Tuning a minibinder against a bacterial PIN domain protein

The starting design is a helical minibinder of 70 residues that lies mainly along one helix of its target, a bacterial PIN domain-containing protein.

Target sequence: MRAVVDTNILVRALIRPQGTVGPVLLHLRRGDYTLLYSDATLEELVVVLHRPRIREKYGLSDEDIRTVVALILLRGEPVTPQVRIRACRDPHDDKFLEVAVSGRADVMVSGDEDLLILSPFQGIPIVSPREFLKMLAAGTEEGKGP

Starting binder: QFKKFFKKLMKKMKNLSPEAQEVFKEILKLATNKFSFFEEEDFEEFYEKLKGKKGPKFIKHAKKYLKIKQ

All structures and binding outcomes here are computed, and none has been measured.

The binder's Leu30, Phe38, Phe46, Phe58 and Leu66 cover a largely nonpolar stretch running from target Arg66 to Leu74. Nearby, binder Asp42 and Glu45 pair with target Arg75, while binder His61 and Tyr65 reach a second helix bearing target Asp39, Leu42 and Glu43. Each step makes replacements in the template, the best binder so far, and is compared with it.

1. What happens on changing Pro18 to Lys and His61 to Arg? Pro18 has no lasting target contact, while His61 hydrogen-bonds to target Asp39 and touches Leu73. Prediction: binding is about the same, and the template stays. Arg61 forms a salt bridge with target Asp39, but hydrogen bonds to target Thr67 and Arg29 disappear, perhaps offsetting the gain.

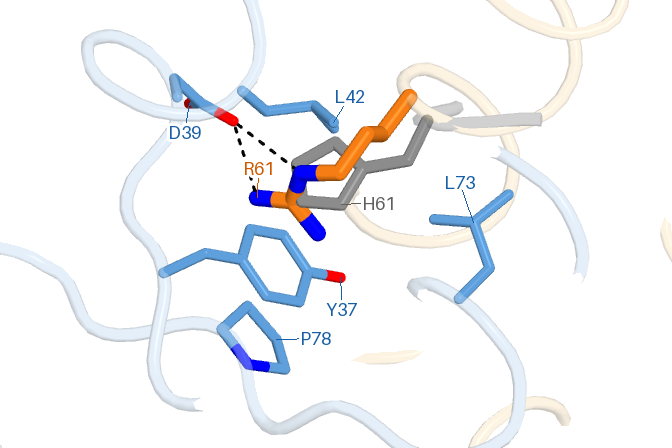
His61 to Arg near target Asp39 and Leu73, with the old side chain gray, the new one orange and target residues blue. These views use one predicted model apiece and draw its polar contacts as dashes; a bond that most other predictions lack is treated as absent in the text.

2. How about Leu66 to Arg and Lys67 to Glu? Leu66 rests against target Arg66, Val69, Ala70 and Leu73, and Lys67 hydrogen-bonds to target His50. Prediction: the variant binds more weakly and is dropped. It has no reliable placement, so its contacts are unknown, but a positive charge plausibly suits neither that nonpolar patch nor the target's nearby arginine.

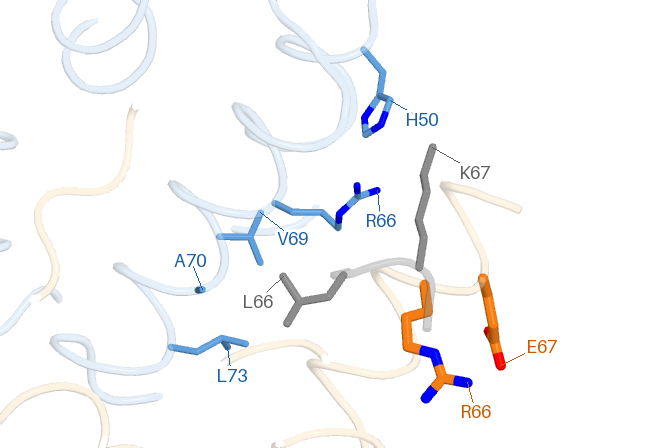
Leu66 to Arg and Lys67 to Glu, overlaid on the earlier pose near target His50, Arg66 and Leu73.

3. What if Phe43 to Met accompanies His61 to Arg? Phe43 makes no regular target contact, and His61 still hydrogen-bonds to target Asp39. Prediction: this pair comes out ahead and becomes the template. Arg61 pairs with target Asp39 and touches Pro78, while Met43 stays off the interface. The charge pairing may help, but it also appeared in step 1 without a gain, so arginine cannot take sole credit.

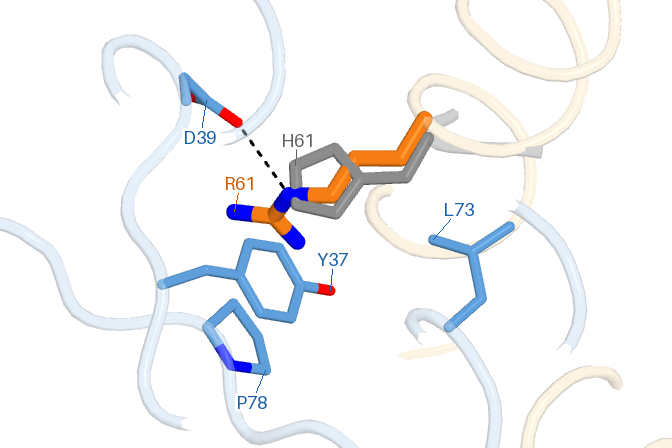
His61 to Arg beside target Asp39, Leu73 and Pro78.

4. What follows from Phe37 to Tyr and Phe58 to Met? Phe37 touches target Arg29 and Thr67, and Phe58 leans on target Leu73. Prediction: little changes, and neither replacement is kept. Tyr37 retains contact with target Arg29, though not the backbone hydrogen bond. Met58 still reaches target Leu73, suggesting that this contact needs no ring.

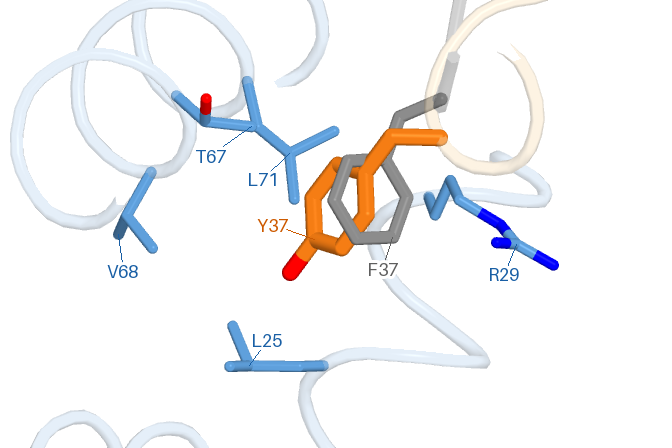
Phe37 to Tyr near target Arg29, Thr67 and Leu71.

5. How do Tyr65 to Phe and Leu66 to Ser fare? Tyr65 hydrogen-bonds to the backbone of target Asp39 and touches Leu42 and Glu43, while Leu66 covers the patch around target Val69. Prediction: together they destabilize the complex and are discarded. Phe65 keeps its neighbors without the hydrogen bond, but Ser66 only grazes target Arg66. Lost nonpolar packing is the likelier cost.

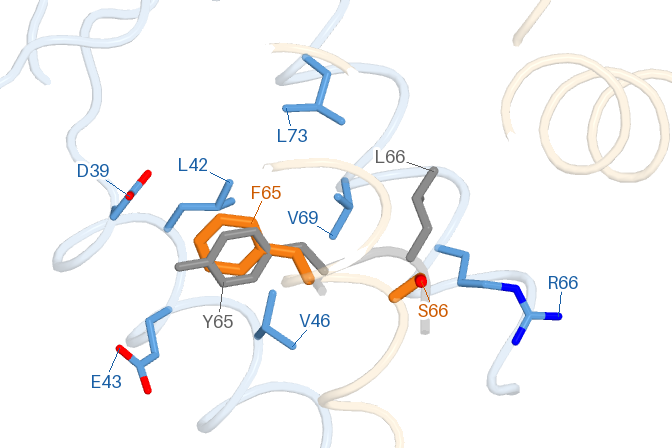
Tyr65 to Phe and Leu66 to Ser near target Leu42, Val69 and Leu73.

6. What about Leu30 to Tyr and Leu66 to Trp? Both leucines touch target Arg66, with Leu30 also meeting target Glu63. Prediction: binding is far weaker, and the template stands. No dependable pose emerges. The large rings may not fit where the leucines did, though that cannot be traced to either one.

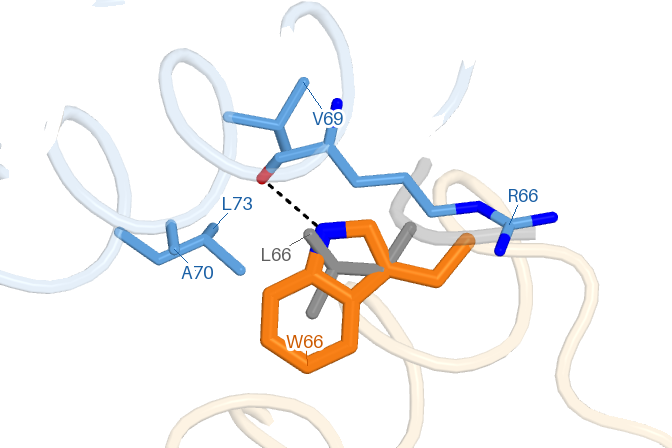
Leu66 to Trp by target Arg66, Val69, Ala70 and Leu73.

7. What comes of Leu30 to Phe, Lys34 to Ala, Leu66 to Phe and Lys67 to Arg? The leucines flank target Arg66, Lys34 pairs with target Asp64, and Lys67 brushes target His50. Prediction: the set falls far behind and is dropped. Phe30 spreads onto target Thr67 and Ala70, but Ala34 forfeits the salt bridge, Phe66 misses target Leu73, and binder Arg67 finds no lasting partner. Any of these changes could contribute.

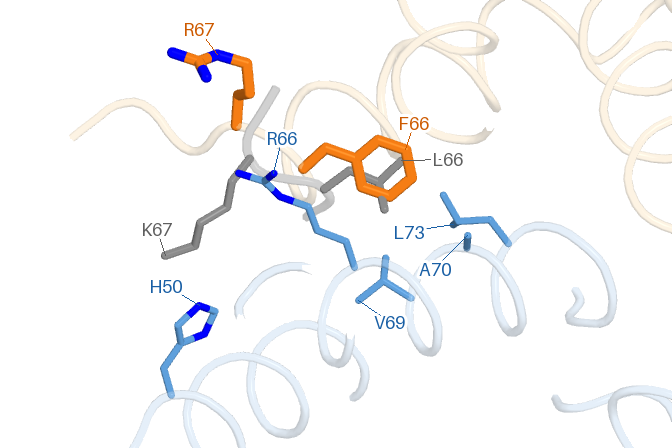
Leu66 to Phe and Lys67 to Arg near target His50, Arg66 and Leu73.

8. Where do Phe58 to Lys and Arg61 to Tyr lead? Phe58 touches target Leu73, and Arg61 pairs with target Asp39. Prediction: the variant draws level, leaving the template unchanged. The binder shifts, with Lys58 hydrogen-bonding to the backbone of target Leu73 and Gly76, and Tyr61 to target Asp39. These bonds may compensate for the salt bridges lost at binder positions 34 and 61.

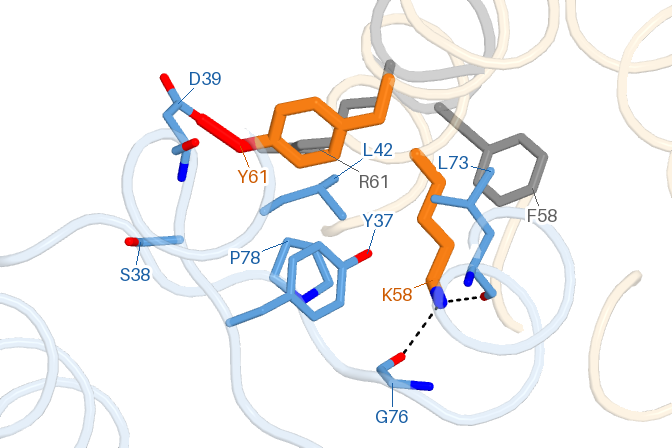
Phe58 to Lys and Arg61 to Tyr near target Asp39, Leu73 and Gly76.

9. How does the complex respond to Leu30 to Ser and Tyr65 to Val? Leu30 meets target Glu63 and Arg66, while Tyr65 spans target Asp39, Leu42 and Glu43. Prediction: it is less stable, so the template remains. Ser30 touches only target Thr67, and Val65 keeps target Leu42 but trades the acidic residues for Val69 and Leu73. The shorter side chains probably cannot cover the original surfaces.

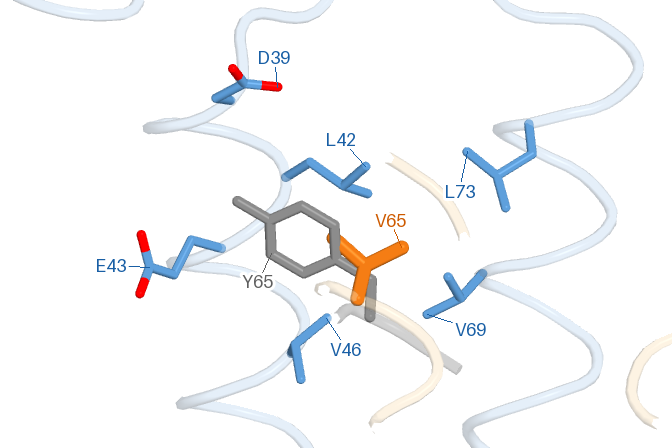
Tyr65 to Val near target Leu42, Val69 and Leu73.

10. What is the effect of Phe46 to Met and Leu66 to Met? Phe46 lies against target Ala70 and Leu74, and Leu66 extends to target Leu73. Prediction: the pair binds more weakly and is set aside. Met46 scarcely reaches target Leu74, and Met66 loses target Leu73. Shape apparently matters here as well as nonpolar character.

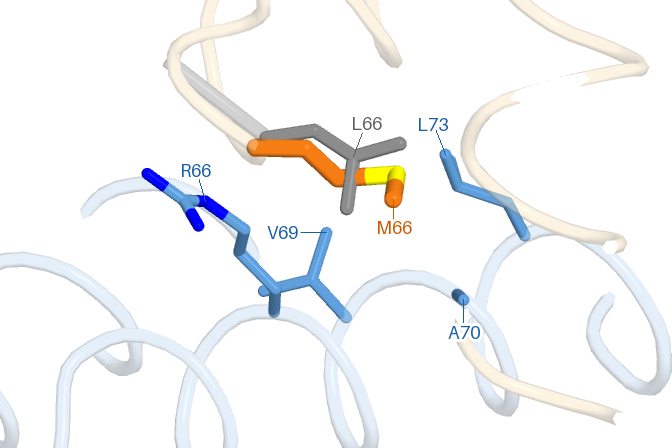
Leu66 to Met beside target Val69, Ala70 and Leu73.

11. What happens with Glu45 to Asp and Tyr65 to Phe? Glu45 pairs with target Arg75, and Tyr65 hydrogen-bonds to the backbone of target Asp39. Prediction: the variant binds more tightly and takes over as template. Asp45 keeps the salt bridge, and Phe65 rests on target Asp39, Leu42 and Glu43. The contacts do not explain the gain, but the hydroxyl looks dispensable, which points toward Ser66 as the problem in step 5.

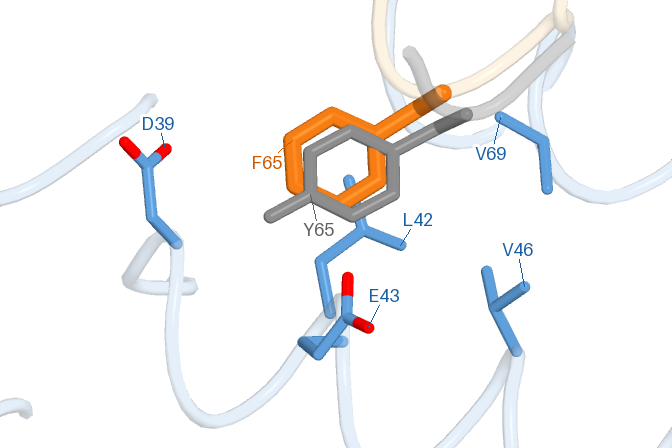
Tyr65 to Phe beside target Asp39, Leu42 and Glu43.

12. What about Ile27 to Leu and Asn33 to Ser? Ile27 has no persistent target contact, while Asn33 hydrogen-bonds to target Glu63. Prediction: binding holds steady, and neither is adopted. Leu27 skims target Ala70, and Ser33 hydrogen-bonds to target Thr67 instead, plausibly an even exchange.

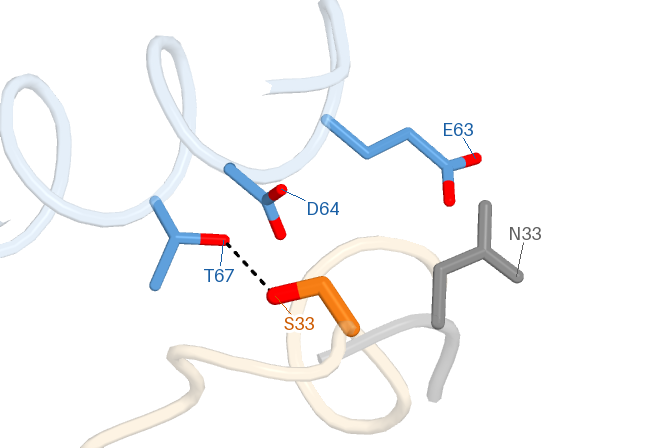
Asn33 to Ser near target Glu63 and Thr67, with the old binder overlaid on the new pose.

13. How do Lys53 to Pro and Pro56 to Glu compare? Neither original residue regularly touches the target. Prediction: there is no real difference, and the template stays. The new residues also stay off the interface, which probably explains the tolerance.

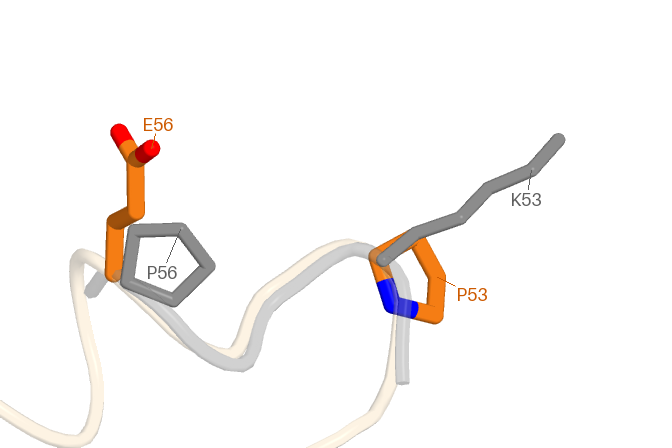
Lys53 to Pro and Pro56 to Glu, with no target residue close enough to draw.

14. What results from Phe38 to Pro and Leu66 to Ile? Phe38 reaches from a loop to target Thr67, Ala70, Leu71 and Leu74, while Leu66 occupies the patch around target Val69. Prediction: the pair strongly destabilizes the complex and is discarded. Ile66 preserves leucine's contacts, whereas Pro38 keeps none, and the loop loses its backbone hydrogen bonds to target Arg29. Proline is therefore the likelier cause.

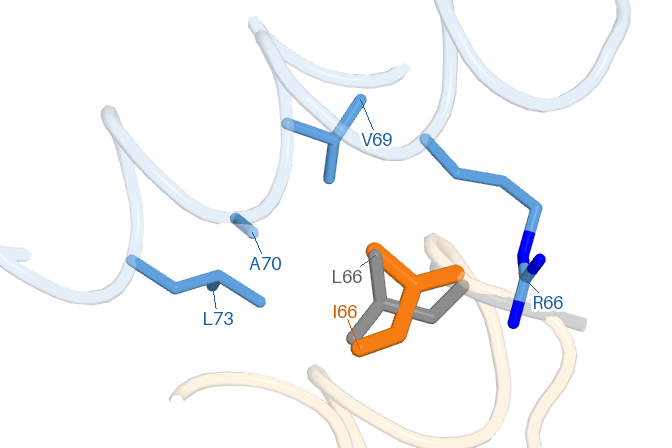
Leu66 to Ile by target Arg66, Val69, Ala70 and Leu73.

15. What follows from Asp45 to Trp and Lys49 to Asn? Asp45 pairs with target Arg75, and Lys49 lies against target Leu74. Prediction: the variant comes out far behind and is not kept. Trp45 reaches target Leu74, but the salt bridge is gone and Asn49 loses contact. The new packing seems a poor substitute for both.

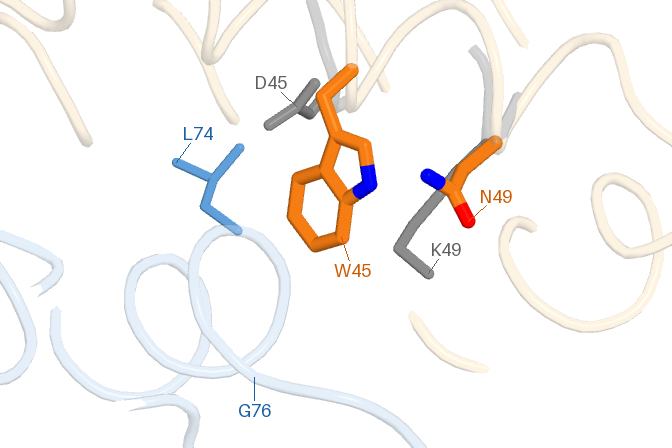
Asp45 to Trp and Lys49 to Asn near target Leu74 and Gly76, with the old binder overlaid on the new pose.

16. What comes of Asn15 to Phe, Glu26 to Phe, Ser36 to Gly and Lys64 to Arg? Asn15 and Glu26 lack steady target contacts, the Ser36 backbone hydrogen-bonds to target Arg29, and Lys64 grazes target Glu43. Prediction: the set stabilizes the complex and becomes the template. Arg64 forms salt bridges with target Asp39 and Glu43, and Phe26 settles against target Arg66. These additions may outweigh the hydrogen bond lost with Gly36, while Phe15 stays off the interface.

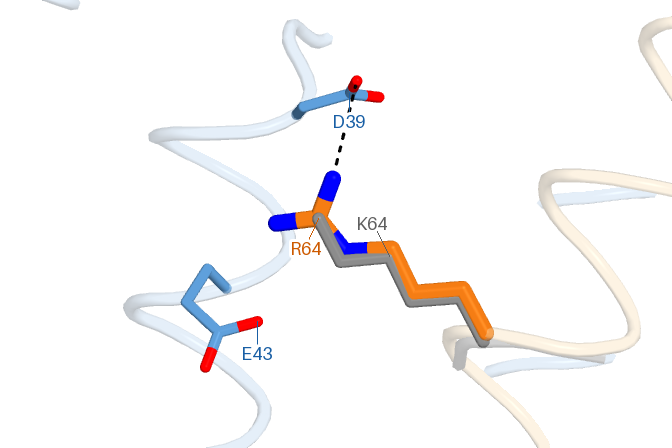
Lys64 to Arg beside target Asp39 and Glu43.

The best design combines the replacements from steps 3, 11 and 16. It has a confidently modelled interface and is predicted to bind much more tightly than the start.

Final binder: QFKKFFKKLMKKMKFLSPEAQEVFKFILKLATNKFGFFEEEDMEDFYEKLKGKKGPKFIKRAKRFLKIKQ

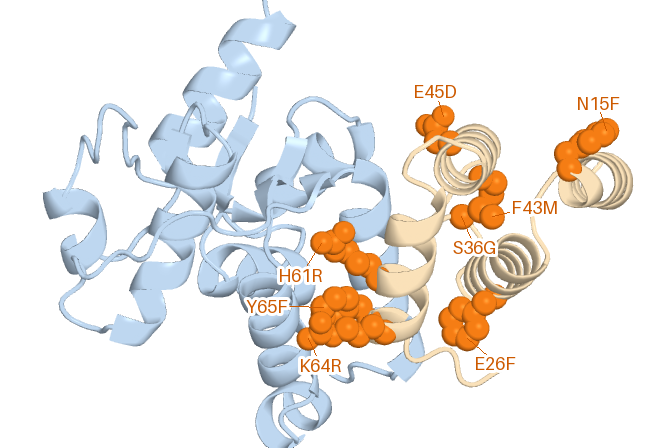
The final complex, with the target pale blue, the binder pale orange and side chains that differ from the start as orange spheres.

The predictions favor a closely fitted nonpolar core: binder Leu30 against target Glu63 and Arg66, Phe38 and Phe46 around target Ala70, Leu66 across target Val69 and Leu73, and Phe65 on target Leu42. Around it they favor complementary charges, with binder Arg61 and Arg64 facing target Asp39 and Glu43, binder Asp42 and Asp45 facing target Arg75, and binder Lys34 facing target Asp64. Binder positions 33, 53, 56 and 58 appear more forgiving.

Because replacements came in groups, individual effects remain inferred. With that caution, the predictions argue against serine or aromatic rings at binder positions 30 and 66, a charge at 66, proline at 38, methionine at 46, and giving up the acid at 45 together with Lys49.